User: The target is the transcription repressor NadR from Bacillota: MNERQERQERILQQLASQEAPLRGEDLARQLGVTRQVVVHEIALLRAAGSPIVSTPRGYYLRPIRHEVANKTVIAVRHQPEQTRDELYALVDHGLVVENVLVEHPVYGELSGGLHLRSRFDVDQFLEQVESERAMLLSTLTQGYHLHTVRYPDAQALSAAVAALRNQAIEVFD

The starting minibinder is: NRERRRRLKVLLKMLALKQKAKQAGNEELVRLYRRLRREAKRNGGSYEAWRAVYREFKRIVREAQ

Predicted structure:
Amino acid sequence: MNERQERQERILQQLASQEAPLRGEDLARQLGVTRQVVVHEIALLRAAGSPIVSTPRGYYLRPIRHEVANKTVIAVRHQPEQTRDELYALVDHGLVVENVLVEHPVYGELSGGLHLRSRFDVDQFLEQVESERAMLLSTLTQGYHLHTVRYPDAQALSAAVAALRNQAIEVFD
Amino acid sequence: NRERRRRLKVLLKMLALKQKAKQAGNEELVRLYRRLRREAKRNGGSYEAWRAVYREFKRIVREAQ
């Protein structure tokens, strides 16, 4: 067992010790390495098949049970100004918004990891988008986009979809 | 324009079906999705080309359920 393998095992142990994302700088501090080393080791672990999810708030291990159960996709269209209301409706009903995906007619599938579980997460995401002057992926496709979501039960999913439609957000079957 | 919007909607619906197939572990449907995307692009990438492959993909997905 070499130093890299030991470091990779420690990263996995730290991620497995909690459900909340760990920031790269926090992992670096806990392991006694640079943030650059953490980024590199995470990339290697993901390439090797480790279920590490990268989000704006850090890294986490995708639980096996959550991946298998109560996961679906929601396809929507709305104006960029409705983004906060959309995401609030989803998290307020107990959904976890894992990502955003679009099908670009030239570039194909484009995706971004989100992992939003609360209004706080939504606010942090949108603040980061504004501070970086970034463009939402949905703007590339005239508002048509997809979210992978996890939900606690079918009633929560149904209520979330109804809430989206009550806000005049198009939801496609 | 209207035709571009219709195409974007079809693309999204086809992606949604593929993502559900992927979540279910159905690699065969994911591979079919990739083939049908290439076919639509070969046929000019128009709304009609995408609509045709979407209808075929949707039919096959329903039959696999």

Where do they meet?

Advisor: The binder's helix 1 lies across target strands bearing V73, A75, L101, Y144 and L146, flanked by loop residues P105 and F172. Helix 2 reaches an acidic edge formed by the target's E103 and E109. Residues numbered above 65 are the target's, and all edits are to the binder. Every structure and effect here is computed, with no experiment behind it.

User: Each trial edits the best design so far, the template. What does Q19E/Q23L do in helix 1?

Advisor: The predicted effect is positive, and this becomes the template. L23 keeps the contacts with target K71 and T72, perhaps suiting their nonpolar portions better. E19 holds L101 but leaves V73 and L146 and sits near the like-charged E109, so the contacts don't readily explain the gain.

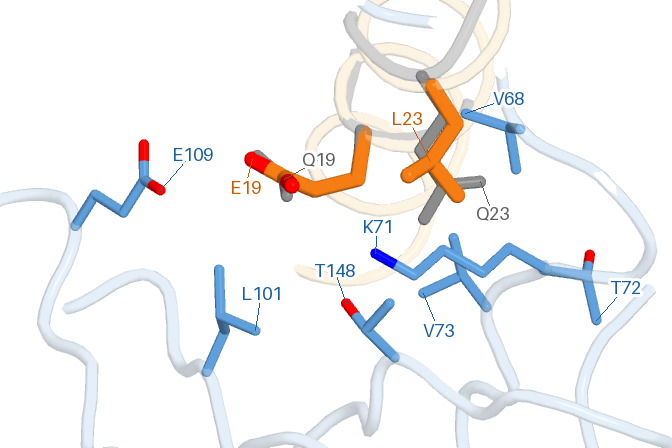
Q19E/Q23L near target K71, T72, L101 and E109, with old side chains gray, new ones orange and target residues blue. Throughout, dashed lines are the polar contacts of just the one model drawn; the text counts only contacts that most of the models share.

User: What about L11N/Y33D?

Advisor: The effect is neutral. N11 keeps target E103 but loses P105, and D33, in helix 2, gives up a hydrogen bond to E103. Neither lost contact seems essential.

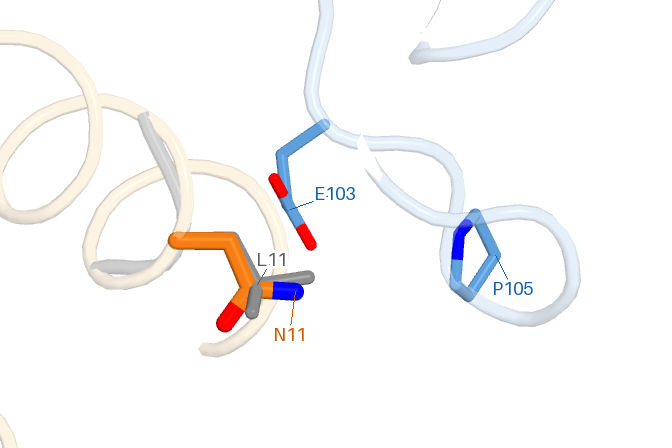
L11N beside target E103 and P105.

User: And L8F/R37N?

Advisor: Little changes. F8 lies against target P105, T141, Q142 and Y144 as leucine does, so a ring apparently fits. In helix 2, N37 replaces the salt bridge to E103 with a hydrogen bond.

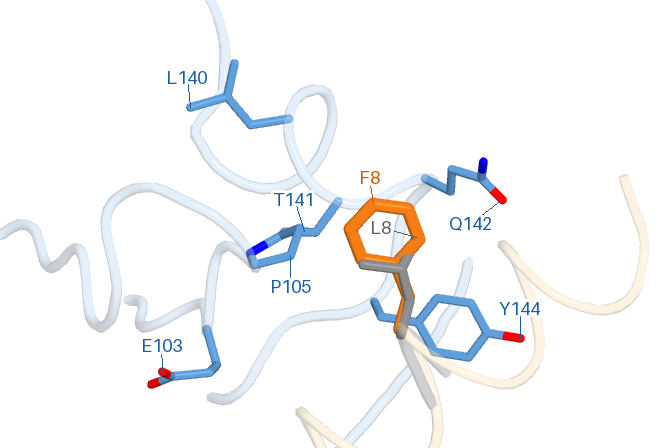
L8F among target P105, T141, Q142 and Y144.

User: How does R7E/Y33H fare?

Advisor: It matches the template. Position 7 only grazes target P105 with either charge, and H33 loses the hydrogen bond to E103, which again looks dispensable.

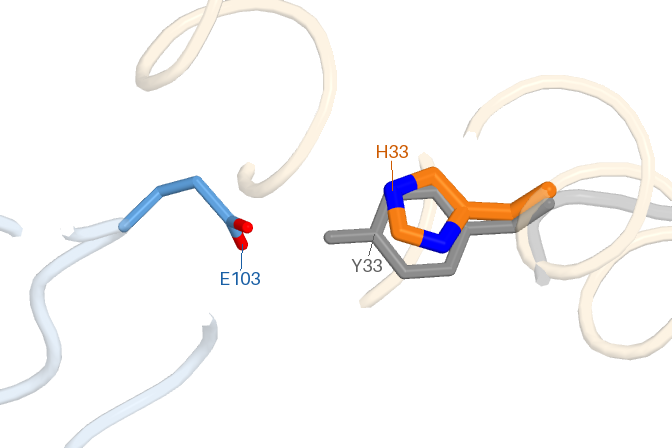
Y33H near target E103.

User: What happens with L12Q/L15N/R37L?

Advisor: The predicted effect is strongly negative. In mid-helix 1, Q12 hydrogen-bonds to the backbone of target E103 but loses A75, H145 and L146, while N15 loses L101, V102 and E109. L37 cannot form the E103 salt bridge. Putting amides on a hydrophobic surface is a likely cost, though no edit is isolated.

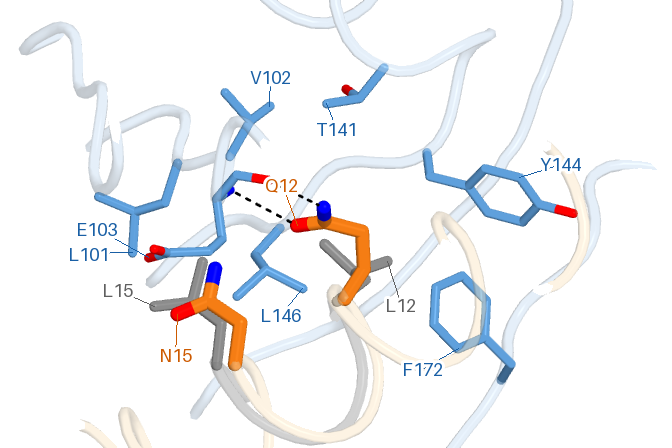
L12Q/L15N facing target L101, E103, Y144 and L146.

User: What does R5Q/M14F/K20R bring?

Advisor: No real change. Q5 removes a positive charge near target R77 and hydrogen-bonds to Y144, and R20 bonds to the backbone of V73 and D173. Position 14 stays off the interface. Exposed polar bonds may add little because water competes for them.

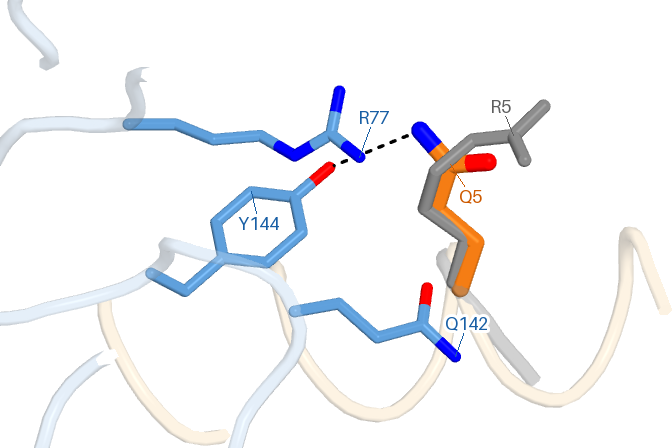
R5Q near target R77 and Y144.

User: And R5E/L12I/K41N?

Advisor: This trial is neutral too. E5 gains a salt bridge to target R77 and a hydrogen bond to Y144. I12, still hydrophobic, keeps leucine's partners except A75, and N41 loses only a faint touch on P105 and V106.

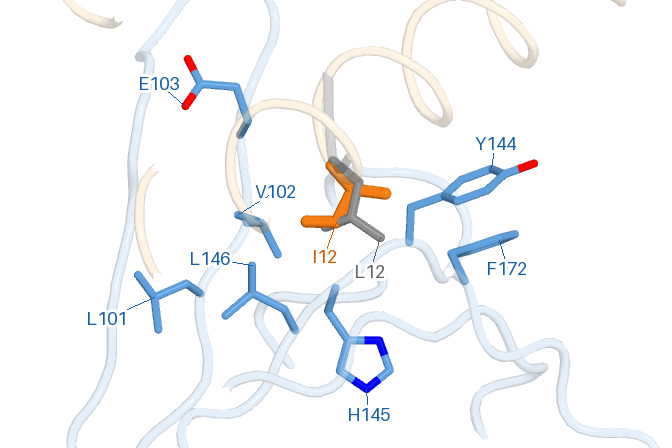
L12I beside target Y144, H145, L146 and F172.

User: What about L12M/E19D?

Advisor: The effect is negative. M12 keeps target Y144, L146 and F172 but loses A75 and H145. The shorter D19 trades L101 for V73 and remains near E109. Either edit could be responsible.

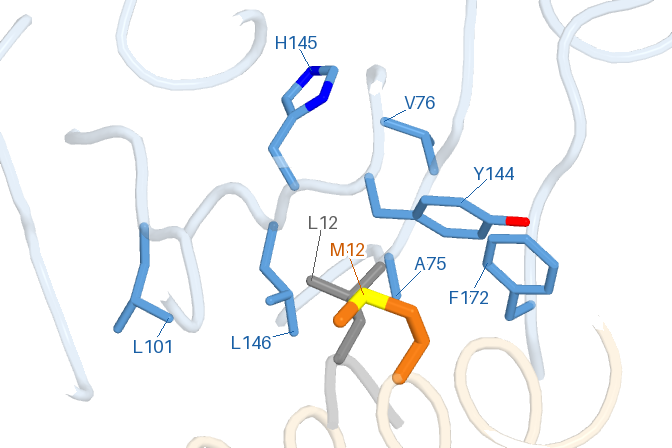
L12M near target A75, Y144, L146 and F172.

User: How does K9R/A16V/K20F turn out?

Advisor: Strongly negative, with the binder in a different pose. R9 leaves target Y144 and F172 for salt bridges with E103 and E109, while V16 and F20 move from the V73 side over to P105. The edits may fit the original arrangement poorly, but the new contacts don't reveal which one matters.

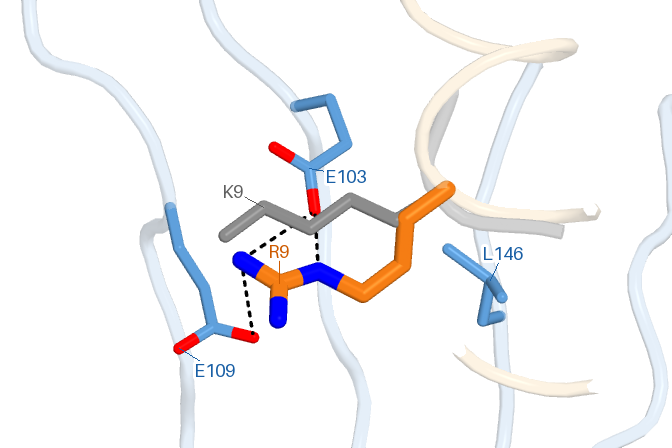
K9R near target E103, E109 and L146, with the old binder laid onto the new pose.

User: And R5N/K9M?

Advisor: The prediction holds steady. N5 only brushes the target, while M9 rests on Y144 and F172 like the lysine. Position 9 seems to use its carbon chain more than its charge here.

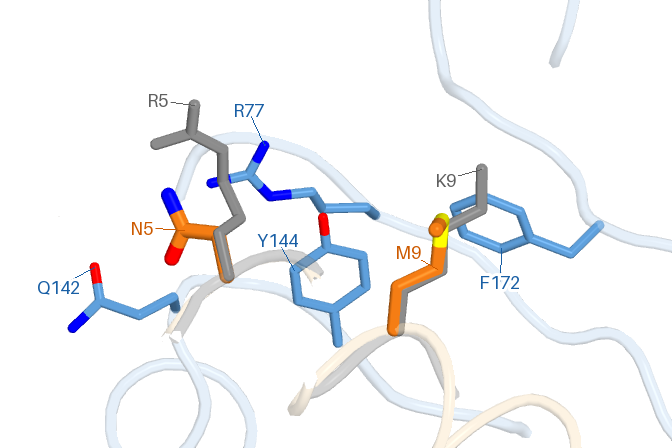
R5N/K9M near target R77, Y144 and F172.

User: What does L11R/L15K/G25Y do?

Advisor: The predicted effect is strongly negative, and the binder has no reliable placement. Both leucines lie against the target in the template, while loop residue G25 does not. Burying a charge at 15, against L101 and L146, is a plausible cause, but the other edits may contribute.

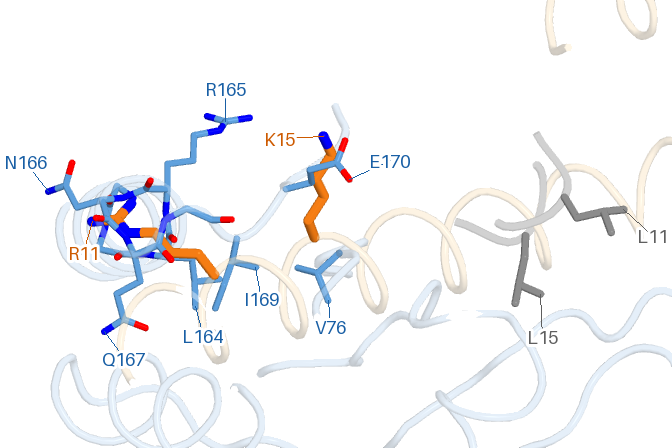
L15K/L11R, with the variant laid onto the earlier design's pose and target V76 and A162 to E170 drawn.

User: What about L11M/L12T/A16L?

Advisor: The effect is positive, and all three edits enter the template. Where alanine hardly reaches, L16 packs against target V73, A75, L146 and D173. The smaller T12 keeps Y144, L146 and F172, and M11 keeps E103 and P105. Elsewhere, the binder's K9 gains a salt bridge to E170, K13 reaches F172 and L23 reaches V73. Shifting bulk from 12 to 16 may seat the helix better, though the credit can't be divided.

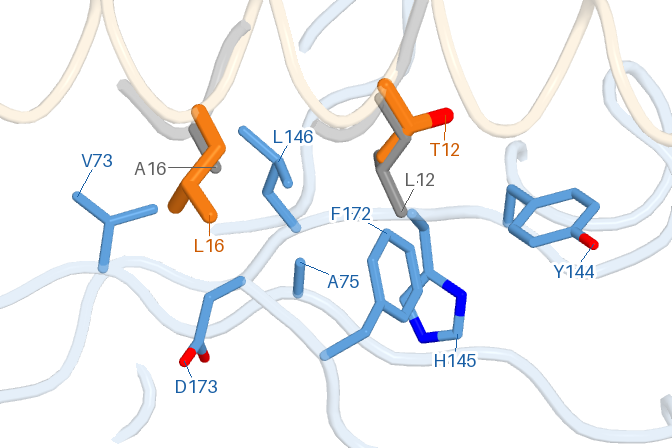
L12T/A16L against target V73, A75, L146 and F172.

User: How does L8N/Y33W compare?

Advisor: It comes out level. N8 loses target P105 but hydrogen-bonds to Q142 and the T141 backbone, so this spot seems to accept polar groups too. W33 gives up tyrosine's hydrogen bonds to E103 and E109.

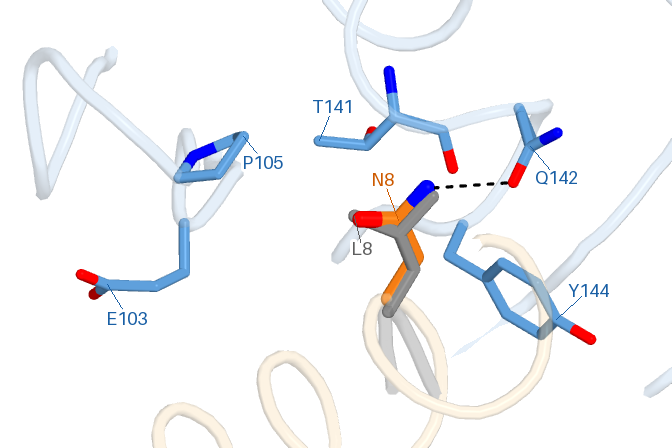
L8N beside target P105, T141 and Q142.

User: And K13L/L15F/R34Y?

Advisor: The net effect is neutral. F15 retains all of leucine's target partners, L13 stays on F172, and Y34 in helix 2 adds a hydrogen bond to E109. Losses may offset that, as T12 leaves L146 and F172 and K9 loses its salt bridge.

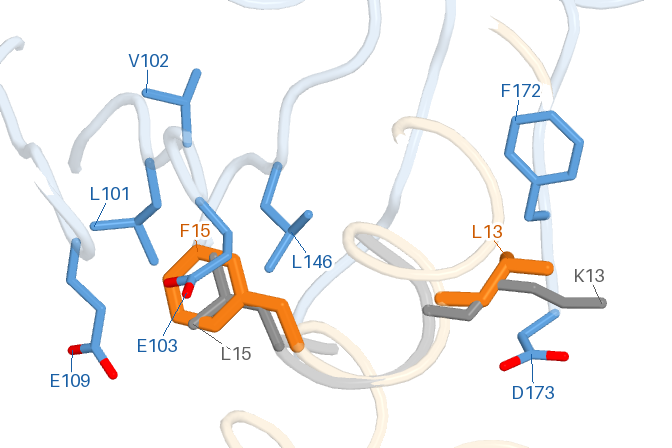
L15F/K13L near target L101, L146 and F172.

User: What happens with R4T/K13A/L15V?

Advisor: Little shifts. V15 loses target V102 and E109 but keeps L101, E103 and L146, suggesting that a small hydrophobic side chain suffices. A13 still touches F172, and position 4 only skims Q142 either way.

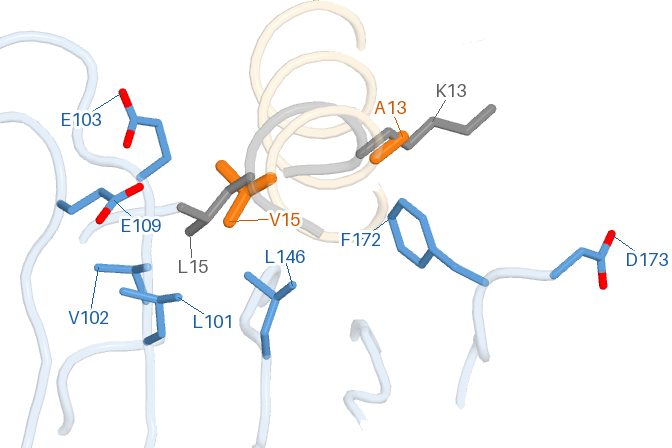
L15V/K13A near target L101, L146 and F172.

User: And K13A/L15M/K20R?

Advisor: Again the effect is neutral. M15 covers the same target residues as leucine, and A13 keeps F172. R20 bonds to the backbone of V73 and D173, once more without evident benefit.

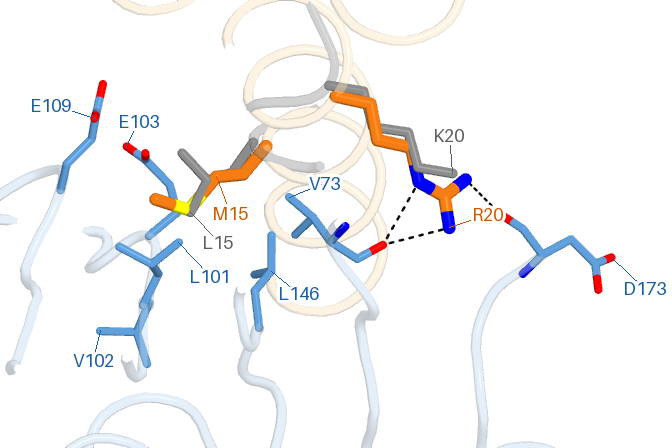
L15M/K20R near target V73, L101, L146 and D173.

User: What does K9R/L16M/K18A do?

Advisor: It has a negative effect. R9 preserves lysine's contacts, but M16 trades target V73 and D173 for F172, and A18 loses the salt bridge to E109. Either loss could account for the drop.

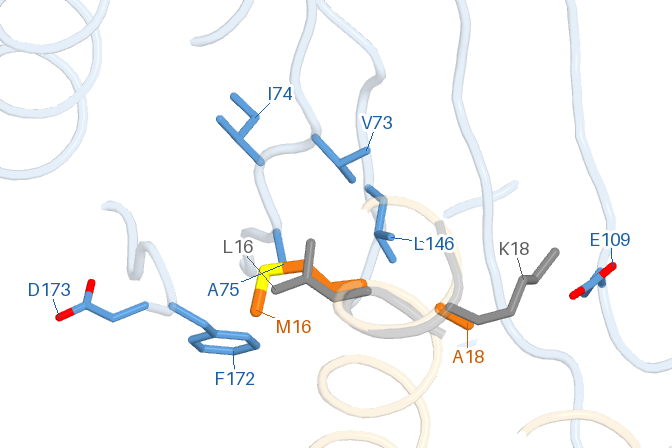
L16M/K18A near target V73, E109 and F172.

User: How about L8M/L16V/A24G?

Advisor: The prediction is negative. M8 keeps leucine's partners, but the shorter V16 loses target A75 and D173, while the binder's T12 leaves Y144 and L146 and E19 leaves V73. Reduced packing is a likely cause, though G24, away from the target, could also loosen helix 1.

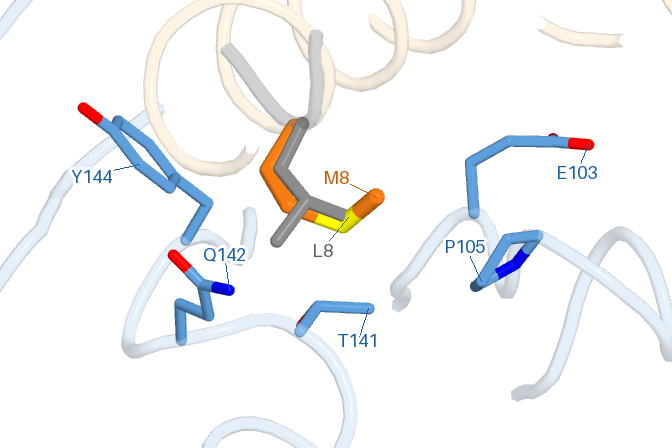
L8M among target P105, T141, Q142 and Y144.

User: And R5E/K20I?

Advisor: There is no appreciable change. E5 again pairs with target R77 and hydrogen-bonds to Y144, and I20 packs on V73. Meanwhile L16 loses A75 and L23 loses V73, perhaps cancelling any gain.

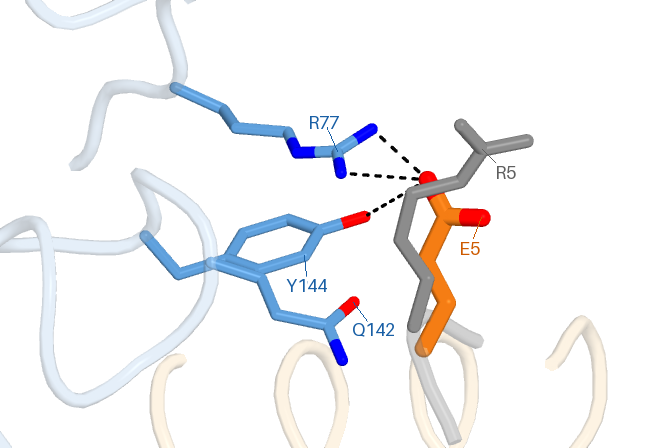
R5E beside target R77 and Y144.

User: Which design is best overall?

Advisor: The one carrying L11M/L12T/A16L/Q19E/Q23L, which has a confidently modelled interface and a strongly positive predicted effect relative to the start: NRERRRRLKVMTKMLLLKEKAKLAGNEELVRLYRRLRREAKRNGGSYEAWRAVYREFKRIVREAQ

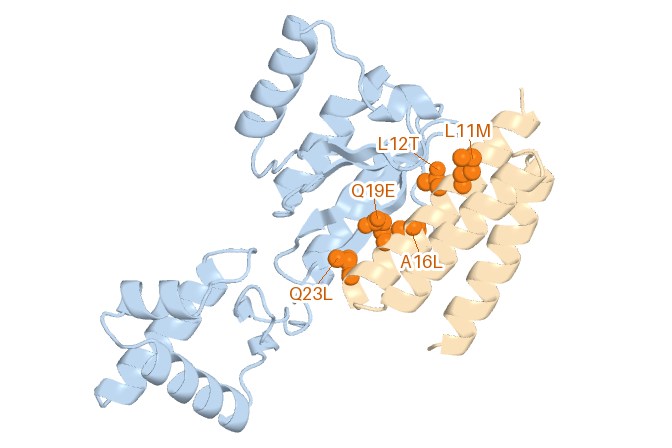
The final complex, with the target pale blue, the binder pale orange and side chains that differ from the start as orange spheres.

User: What does this target want from a binder?

Advisor: The predictions favor a helix laying a largely nonpolar face across target V73, A75, L101, Y144, L146 and F172, with binder positions 12, 15 and 16 at its center. Position 15 accepts leucine, phenylalanine, valine or methionine. Threonine at 12 with leucine at 16 is the best pairing seen, while leucine or isoleucine at 12 serves beside alanine at 16.

Around that center, the best design has methionine at 11, glutamate at 19, leucine at 23 against target K71 and T72, and lysine at 18 paired with E109. Positions 5, 8, 13, 33 and 37 tolerate varied side chains, and added polar bonds at 5 and 20 bring no predicted net gain.

The edits to avoid are asparagine or lysine at 15, glutamine or methionine at 12, valine or methionine at 16, alanine at 18 and aspartate at 19. Each appears only in designs with negative predicted effects, but always alongside other edits, so its own share is uncertain.